Biochemist: The target is a helix-turn-helix domain-containing protein from Acinetobacter, possibly just one domain of it.

Target sequence: MKKQLSMMSDFEKQKLLNQFLHAPTEQLFPQESVAVYLQCSTNTLQRLRCVGGGMPYTKIGRTVAYKKQDVLEYQESRTVMNTAQLAS

Starting antibody Fv: VH: QVQLVQSGAEVKKPGASVKVSCKASGYTFTHYLINWMRQAPGQGLEWMGWINPKNGFTKYADKFQGRVTFTLDTSISTAYMELSRLRSDDTAVYYCAREDIRTELMEYWGQGTLVTVSS VL: DVVMTQSPLSLPVTLGQPASISCRSSQSEEDKDEEIALHWYLQKPGQSPQLLIYKVSNRFSGVPDRFSGSGSGTDFTLKISRVEAEDVGVYYCMQITFLTATFGQGTKLEIK

Predicted starting complex, target first:
Amino acid sequence: MKKQLSMMSDFEKQKLLNQFLHAPTEQLFPQESVAVYLQCSTNTLQRLRCVGGGMPYTKIGRTVAYKKQDVLEYQESRTVMNTAQLAS
Amino acid sequence: QVQLVQSGAEVKKPGASVKVSCKASGYTFTHYLINWMRQAPGQGLEWMGWINPKNGFTKYADKFQGRVTFTLDTSISTAYMELSRLRSDDTAVYYCAREDIRTELMEYWGQGTLVTVSS
Amino acid sequence: DVVMTQSPLSLPVTLGQPASISCRSSQSEEDKDEEIALHWYLQKPGQSPQLLIYKVSNRFSGVPDRFSGSGSGTDFTLKISRVEAEDVGVYYCMQITFLTATFGQGTKLEIK
Repeated sequence: MKKQLSMMSDFEKQKLLNQFLHAPTEQLFPQESVAVYLQCSTNTLQRLRCVGGGMPYTKIGRTVAYKKQDVLEYQESRTVMNTAQLAS
Repeated sequence: QVQLVQSGAEVKKPGASVKVSCKASGYTFTHYLINWMRQAPGQGLEWMGWINPKNGFTKYADKFQGRVTFTLDTSISTAYMELSRLRSDDTAVYYCAREDIRTELMEYWGQGTLVTVSS
Repeated sequence: DVVMTQSPLSLPVTLGQPASISCRSSQSEEDKDEEIALHWYLQKPGQSPQLLIYKVSNRFSGVPDRFSGSGSGTDFTLKISRVEAEDVGVYYCMQITFLTATFGQGTKLEIK
């Protein structure tokens, strides 16, 4: 939330990723950790929240939290099979 | 193969409505937005809005708010755009395109549907 | 509302020569520009638009490496290092901003 991805070093991003990967599936994460895991921007996550149909989230005041399990399920539902990996 | 196939050309009189269909195939219809654009003869592309097939949410460009309606029939993976109270300056080719919300790519477009509004 | 302004609107080019098209966004929020959804499309005569460059500088699959994109903030450029006959058409920049999308006016590239 307050630490924007654009201001993070690769090392800081790797720490977020490691924390996410090693956490229990019930753990809540801020959007920055989720953005690192999904390889997208926090603006993309905000857009996804507004258009709907994405990962569930909890809003605590101005902060947004995602449960790791829901993030993993979202990614799983979007996983492309071998043939789609061959773009064009 | 991802494919978007639109309905055929239409000729309408001013004041009428037109409904263009966009049938999707080759992917999970509810996982992507459908955007609508138009292009008047000799002019540029103009964004009209999107619909989210998963929940029916829509966003309309301000210019079209109140005249355009996006709808769905998810059982046949089809999106519809209806434009009402047609005017001669609504003559255009209308396009649908799939948008991946995560990547923000709009890479697959329908073939376009010419709508002609004339007296 | 975001306005996208392209220049030039008409671009006659000699075969084999470079071409450059600029696109300027009316939006100026630097904090939101960490990853900009600014894309370039080519619409060849009689065809639907096709994606060339996505997110400022990434060539889409199958796009020749003579096409390149660059820019940041509000100013973006599409370059063609050596124009070929097949490059004829209208080039559009387009930006996705939050819930909306906006196209530039288009730049018609022709061989002179």

Where does the antibody sit?

Structural biologist: On a mostly helical patch around target Arg47 and Val51, with the adjoining Gly52–Gly53 loop and Arg78. All structures and binding effects here are computed, not measured. Binder residues carry HC or LC, for heavy or light chain, and are numbered sequentially along each; unprefixed residues are the target's.

Biochemist: In the opening round, is it true that LC E34Y leaves binding unaffected?

Structural biologist: Yes, predicted binding is essentially unaffected. LC Glu34, in CDR-L1, grazes Ser6, Ser41 and Asn43, whereas tyrosine rests against Gln39, Cys40 and Ser41. The pose shifts and HC Glu104 gains a hydrogen bond to Thr44, but the starting design remains the current lead.

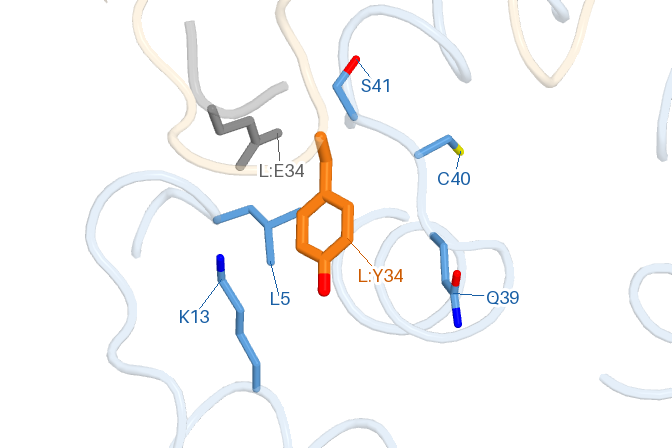
LC E34Y near target Gln39, Cys40 and Ser41, with the old binder overlaid on the new pose, the old side chain gray, the new orange and target residues blue. Each close-up shows one of several predicted models, with close polar atoms joined by dashes; only those that persist from model to model count as bonds in the text.

Biochemist: True or false: HC N52L boosts affinity.

Structural biologist: False; predicted affinity goes down. HC Asn52, in CDR-H2, hydrogen-bonds to the backbone of Val51 and Gly52. Leucine's side chain cannot do that, which may explain why the variant has no reliable pose.

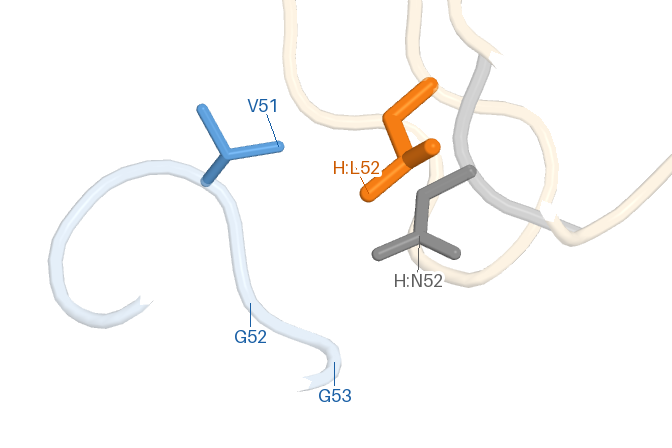
HC N52L beside target Val51, Gly52 and Gly53.

Biochemist: What would you expect from HC I101R with LC S61H?

Structural biologist: Expect weaker binding, with no dependable pose. HC Ile101, in CDR-H3, lies against Leu48 and Val51, a hydrophobic surface that probably suits a long, charged arginine poorly. LC Ser61, in CDR-L2, has no stable contact, though the two effects cannot be separated.

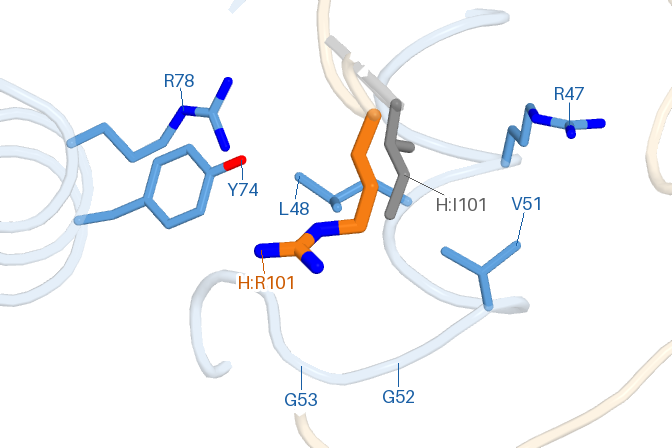
HC I101R with target Arg47, Leu48 and Val51.

Biochemist: Does HC W50Y make the binder stickier?

Structural biologist: No, it is predicted to be less sticky. HC Trp50, in CDR-H2, presses on Val51. Tyrosine's smaller ring may cover that valine less well, but the variant's placement is uncertain.

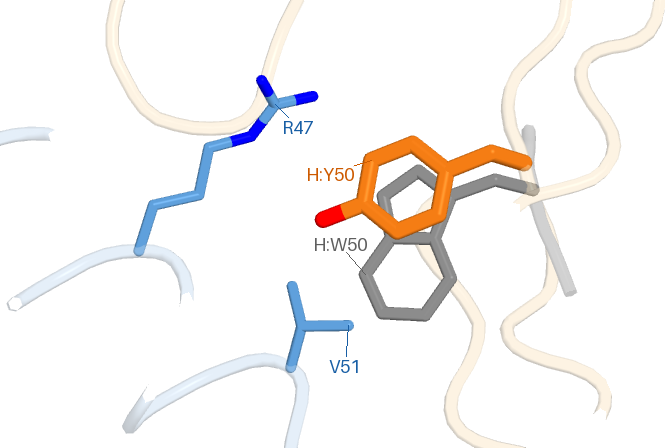
HC W50Y near target Arg47 and Val51.

Biochemist: What happens to binding if we go with HC E104L?

Structural biologist: Nothing really; modelled binding is roughly unchanged. Glutamate and leucine alike only skim Thr44 and Arg47 from CDR-H3. HC Leu33 gains packing against Val51, without evident benefit.

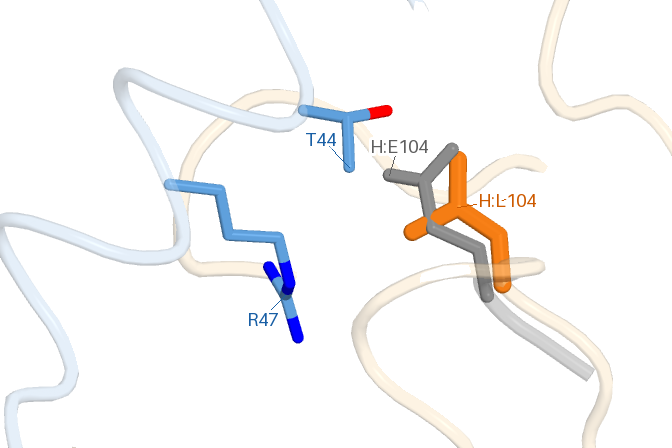
HC E104L beside target Thr44 and Arg47.

Biochemist: Is it true that LC I96W leaves binding unaffected?

Structural biologist: Yes, essentially, in the prediction. This CDR-L3 position just brushes Arg47 with either side chain. Arg47 gains a backbone hydrogen bond with HC Ile101 and packing from LC Phe98, yet the current lead stands.

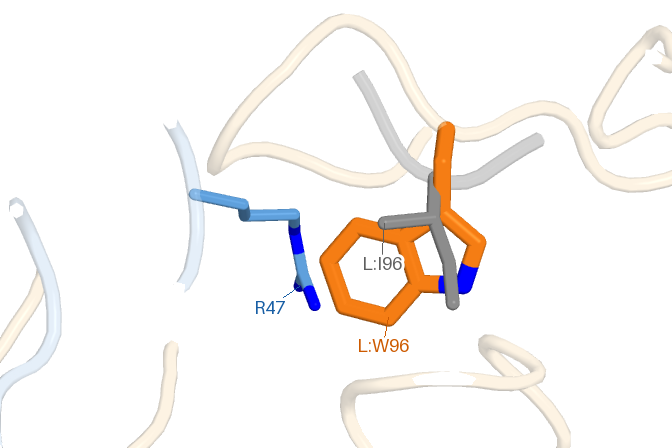
LC I96W beside target Arg47.

Biochemist: True or false: HC H31Y with HC N55D raises affinity.

Structural biologist: False; computed affinity falls. HC His31, in CDR-H1, meets Arg78 through packing and a backbone hydrogen bond, while HC Asn55, in CDR-H2, bonds to Val51's backbone. Aspartate lacks asparagine's hydrogen-bond donor, which could matter, but no trustworthy pose emerges and either edit could be responsible.

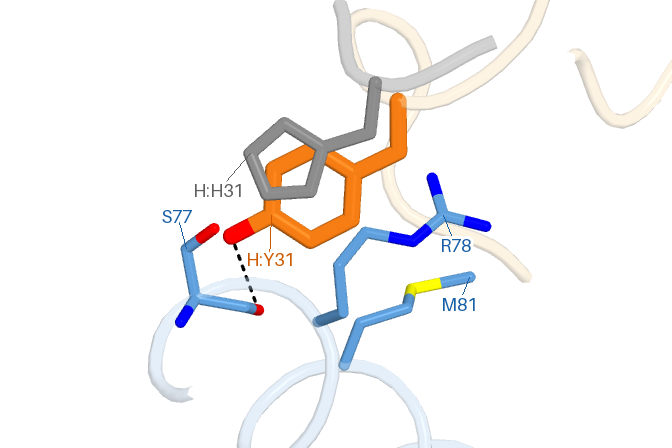
HC H31Y near target Ser77, Arg78 and Met81.

Biochemist: What would you expect from LC E34V?

Structural biologist: Expect roughly unchanged binding. Valine settles against Asn43, which the glutamate only grazes, while HC His31 loses its packing on Arg78. In this lead, the position seems tolerant.

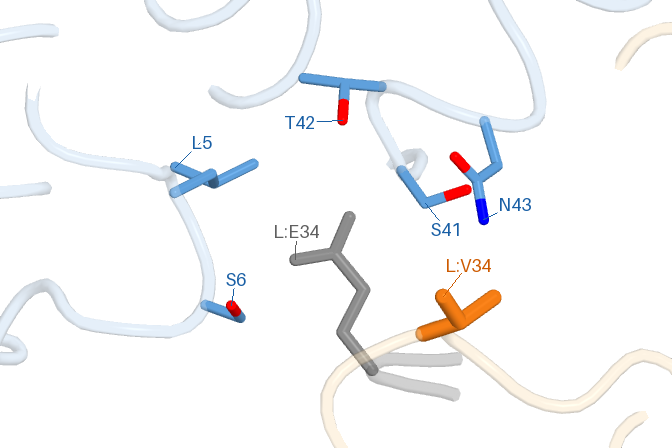
LC E34V near target Ser6, Ser41 and Asn43.

Biochemist: Does LC K32A make it stickier?

Structural biologist: No, about equally sticky, as modelled. LC Lys32, in CDR-L1, scarcely reaches Asn43, and alanine makes no lasting contact. HC Glu104 picks up a salt bridge to Arg47, but the starting design is still the current lead.

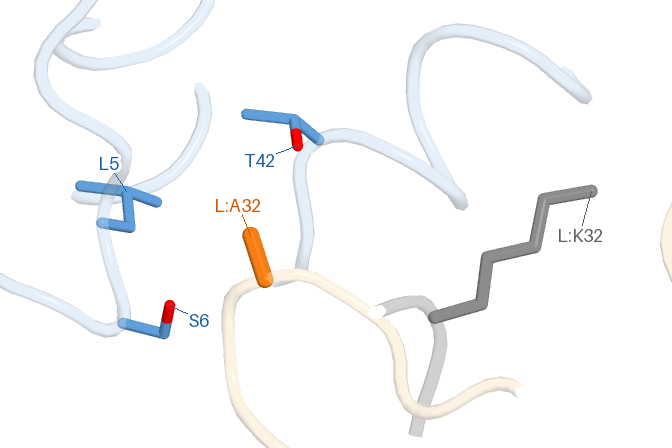
LC K32A near target Leu5, Ser6 and Thr42, with the old binder overlaid on the new pose.

Biochemist: What happens if we go with HC I101V?

Structural biologist: Predicted binding improves greatly, and this becomes the current lead. Isoleucine contacts Leu48 and Val51; valine, one carbon smaller, contacts Arg47 and Leu48. HC Leu33 now meets Val51, HC Glu104 hydrogen-bonds to Thr44, and LC Thr97 makes a backbone hydrogen bond with Arg47. A smaller hydrophobic residue may let the surrounding loops seat better.

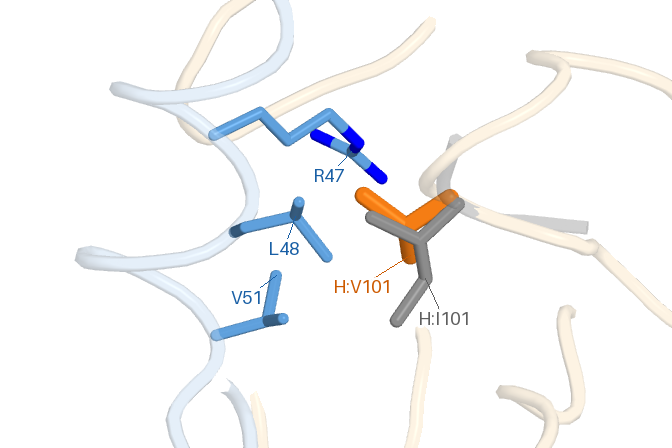
HC I101V with target Arg47, Leu48 and Val51.

Biochemist: Is it true that adding LC E29L leaves binding unaffected?

Structural biologist: No, predicted binding rises, and the edit is kept. Neither residue at this CDR-L1 position holds a target contact, so direct contacts don't explain the gain. The pose shifts: HC Val101 and HC Arg102 gain backbone hydrogen bonds with Arg47, and HC Val101 reaches Val51. Meanwhile, Arg47 loses its salt bridge with HC Glu99 and packing from LC Ile96, and Thr44 loses its bond with HC Glu104.

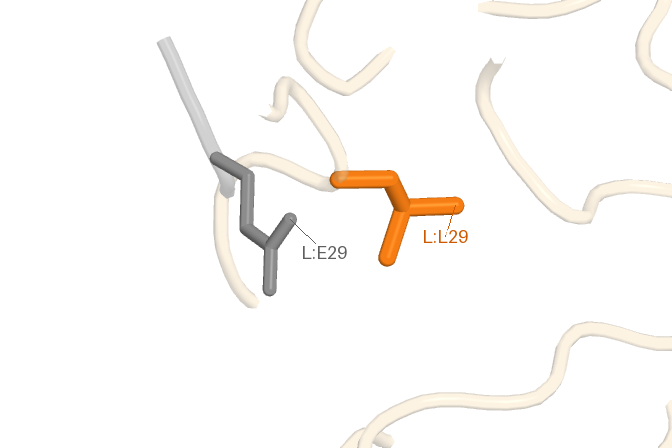
LC E29L, with the old binder overlaid on the new pose and no target residue near enough to draw.

Biochemist: True or false: HC T28H with HC D100Y boosts affinity.

Structural biologist: False; predicted affinity drops sharply. HC Thr28, in CDR-H1, hardly reaches Gln85, and HC Asp100, in CDR-H3, has no persistent contact. The variant cannot be placed reliably, and those sparse contacts don't explain why.

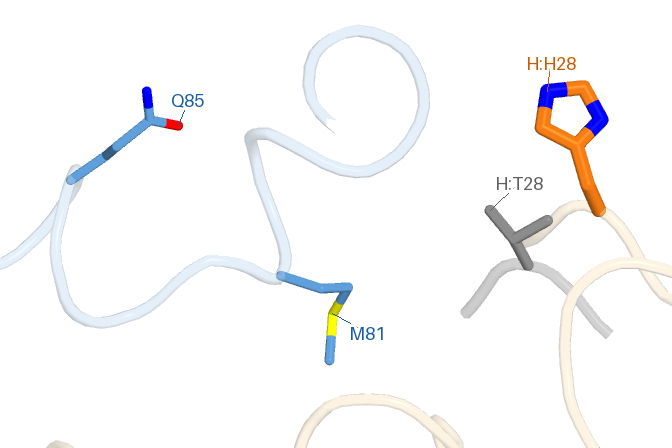
HC T28H near target Met81 and Gln85.

Biochemist: What would you expect from HC L33I with LC E34S?

Structural biologist: Expect much weaker binding, with no credible pose. HC Leu33, in CDR-H1, rests on Val51. In the current lead, LC Glu34 hydrogen-bonds to Ser41 and Thr44, lies against Ser41 and Asn43, and forms a salt bridge with Arg47. Short, neutral serine probably cannot sustain that network, which the starting design lacks when it tolerates tyrosine or valine. Still, isoleucine's different branching could equally be at fault.

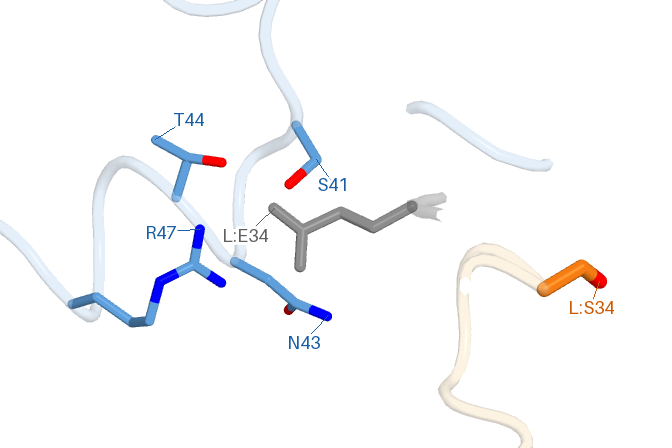
LC E34S with target Ser41, Asn43, Thr44 and Arg47, the variant overlaid on the earlier pose.

Biochemist: Does HC R102L make it stickier?

Structural biologist: No, less sticky by prediction. HC Arg102, in CDR-H3, lies along Thr44 and Leu48 and makes a backbone hydrogen bond with Arg47, although it sits near the like-charged Arg78. Leucine contacts Cys40 instead. Salt bridges form from HC Glu99 to Arg47 and HC Asp100 to Arg78, and HC Glu104 bonds to Thr44. However, HC Val101 loses its Arg47 bond and Val51 packing, and HC His31 its Arg78 packing. The arginine's fit apparently outweighs any repulsion.

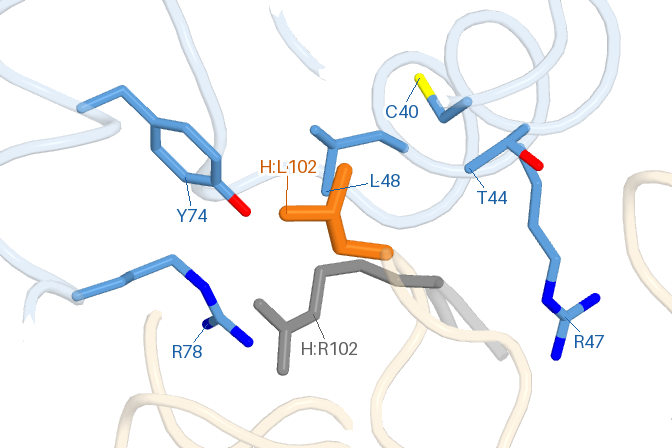
HC R102L with target Cys40, Thr44, Arg47, Leu48 and Arg78.

Biochemist: What happens if we go with HC N55S and HC F57K?

Structural biologist: Modelled binding improves, and both join the current lead. HC Ser55 keeps the hydrogen bond to Val51's backbone and adds packing on Gly52. Nearby in CDR-H2, HC Phe57 only skims Cys50, Val51 and Gly52, whereas lysine bonds to Cys50's backbone and lies against Val51. Small or flexible donors seem to suit this exposed backbone, though neither edit earns the credit alone.

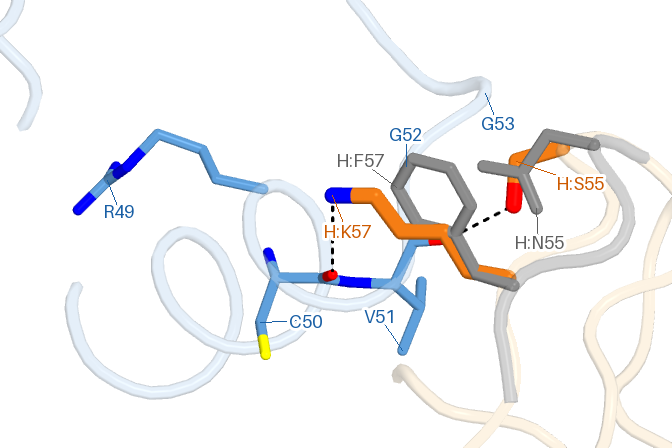
HC N55S and HC F57K beside target Cys50, Val51 and Gly52.

Biochemist: Is it true that a round with HC N52F and HC S55N leaves binding unaffected?

Structural biologist: No, predicted binding drops steeply. HC Phe52 touches Val51 but gives up the backbone hydrogen bonds to Val51 and Gly52. HC Asn55 keeps its Val51 bond without serine's Gly52 packing. HC Leu33 also leaves Val51, while new hydrogen bonds join HC Lys54 to Gly53's backbone and LC Asp33 to Thr42. Losing HC Asn52 plausibly contributes, given HC N52L, but this round doesn't isolate it.

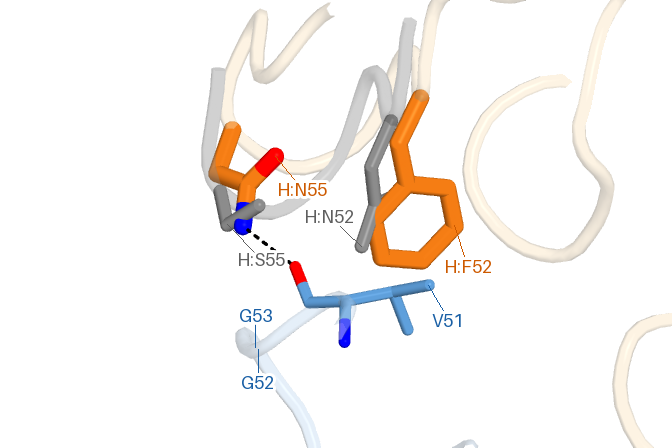
HC S55N and HC N52F beside target Val51, Gly52 and Gly53.

Biochemist: True or false: HC L33F boosts affinity.

Structural biologist: False; computed affinity is far lower. Leucine fits against Val51, and phenylalanine yields no convincing pose. Together with the round containing HC L33I, that suggests shape matters here beyond hydrophobicity.

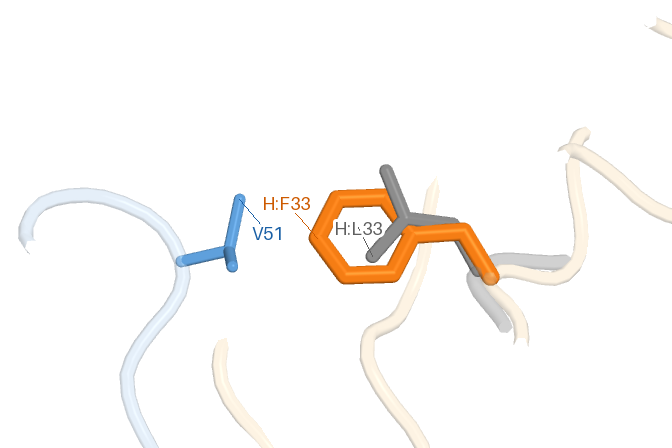
HC L33F beside target Val51, the variant overlaid on the earlier pose.

Biochemist: Which design comes out best overall?

Structural biologist: The one carrying HC N55S, HC F57K, HC I101V and LC E29L. It is predicted to bind far better than the start, with a confidently modelled interface.

Final sequence: VH: QVQLVQSGAEVKKPGASVKVSCKASGYTFTHYLINWMRQAPGQGLEWMGWINPKSGKTKYADKFQGRVTFTLDTSISTAYMELSRLRSDDTAVYYCAREDVRTELMEYWGQGTLVTVSS VL: DVVMTQSPLSLPVTLGQPASISCRSSQSLEDKDEEIALHWYLQKPGQSPQLLIYKVSNRFSGVPDRFSGSGSGTDFTLKISRVEAEDVGVYYCMQITFLTATFGQGTKLEIK

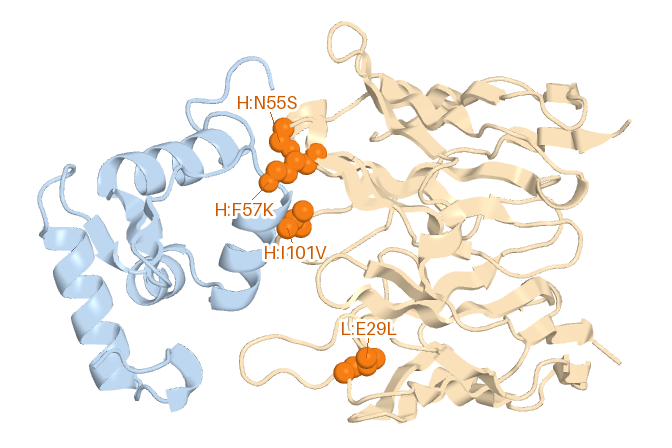
The whole final complex, with the target pale blue, the binder pale orange and side chains that differ from the start as orange spheres.

Biochemist: So what does this target want from a binder?

Structural biologist: The predictions favor closely fitted hydrophobic residues around Val51: HC Leu33, HC Trp50 and a compact HC Val101, which also meets Arg47 and Leu48. Along the backbone from Cys50 to Gly52, they favor hydrogen-bonding side chains, namely HC Asn52 and the pairing of HC Ser55 with HC Lys57. Arg47 takes acidic partners in LC Glu34 and HC Glu104, the long HC Arg102 covers Thr44 and Leu48, and HC His31 meets Arg78. LC Leu29 is favored without any steady contact.

They argue against hydrophobic replacements for HC Asn52, leucine for HC Arg102, phenylalanine for HC Leu33 and tyrosine for HC Trp50, and more tentatively against arginine at HC position 101. Single edits at glancing contacts change little, but recheck such positions whenever the pose shifts, since a marginal residue like LC Glu34 can become closely engaged.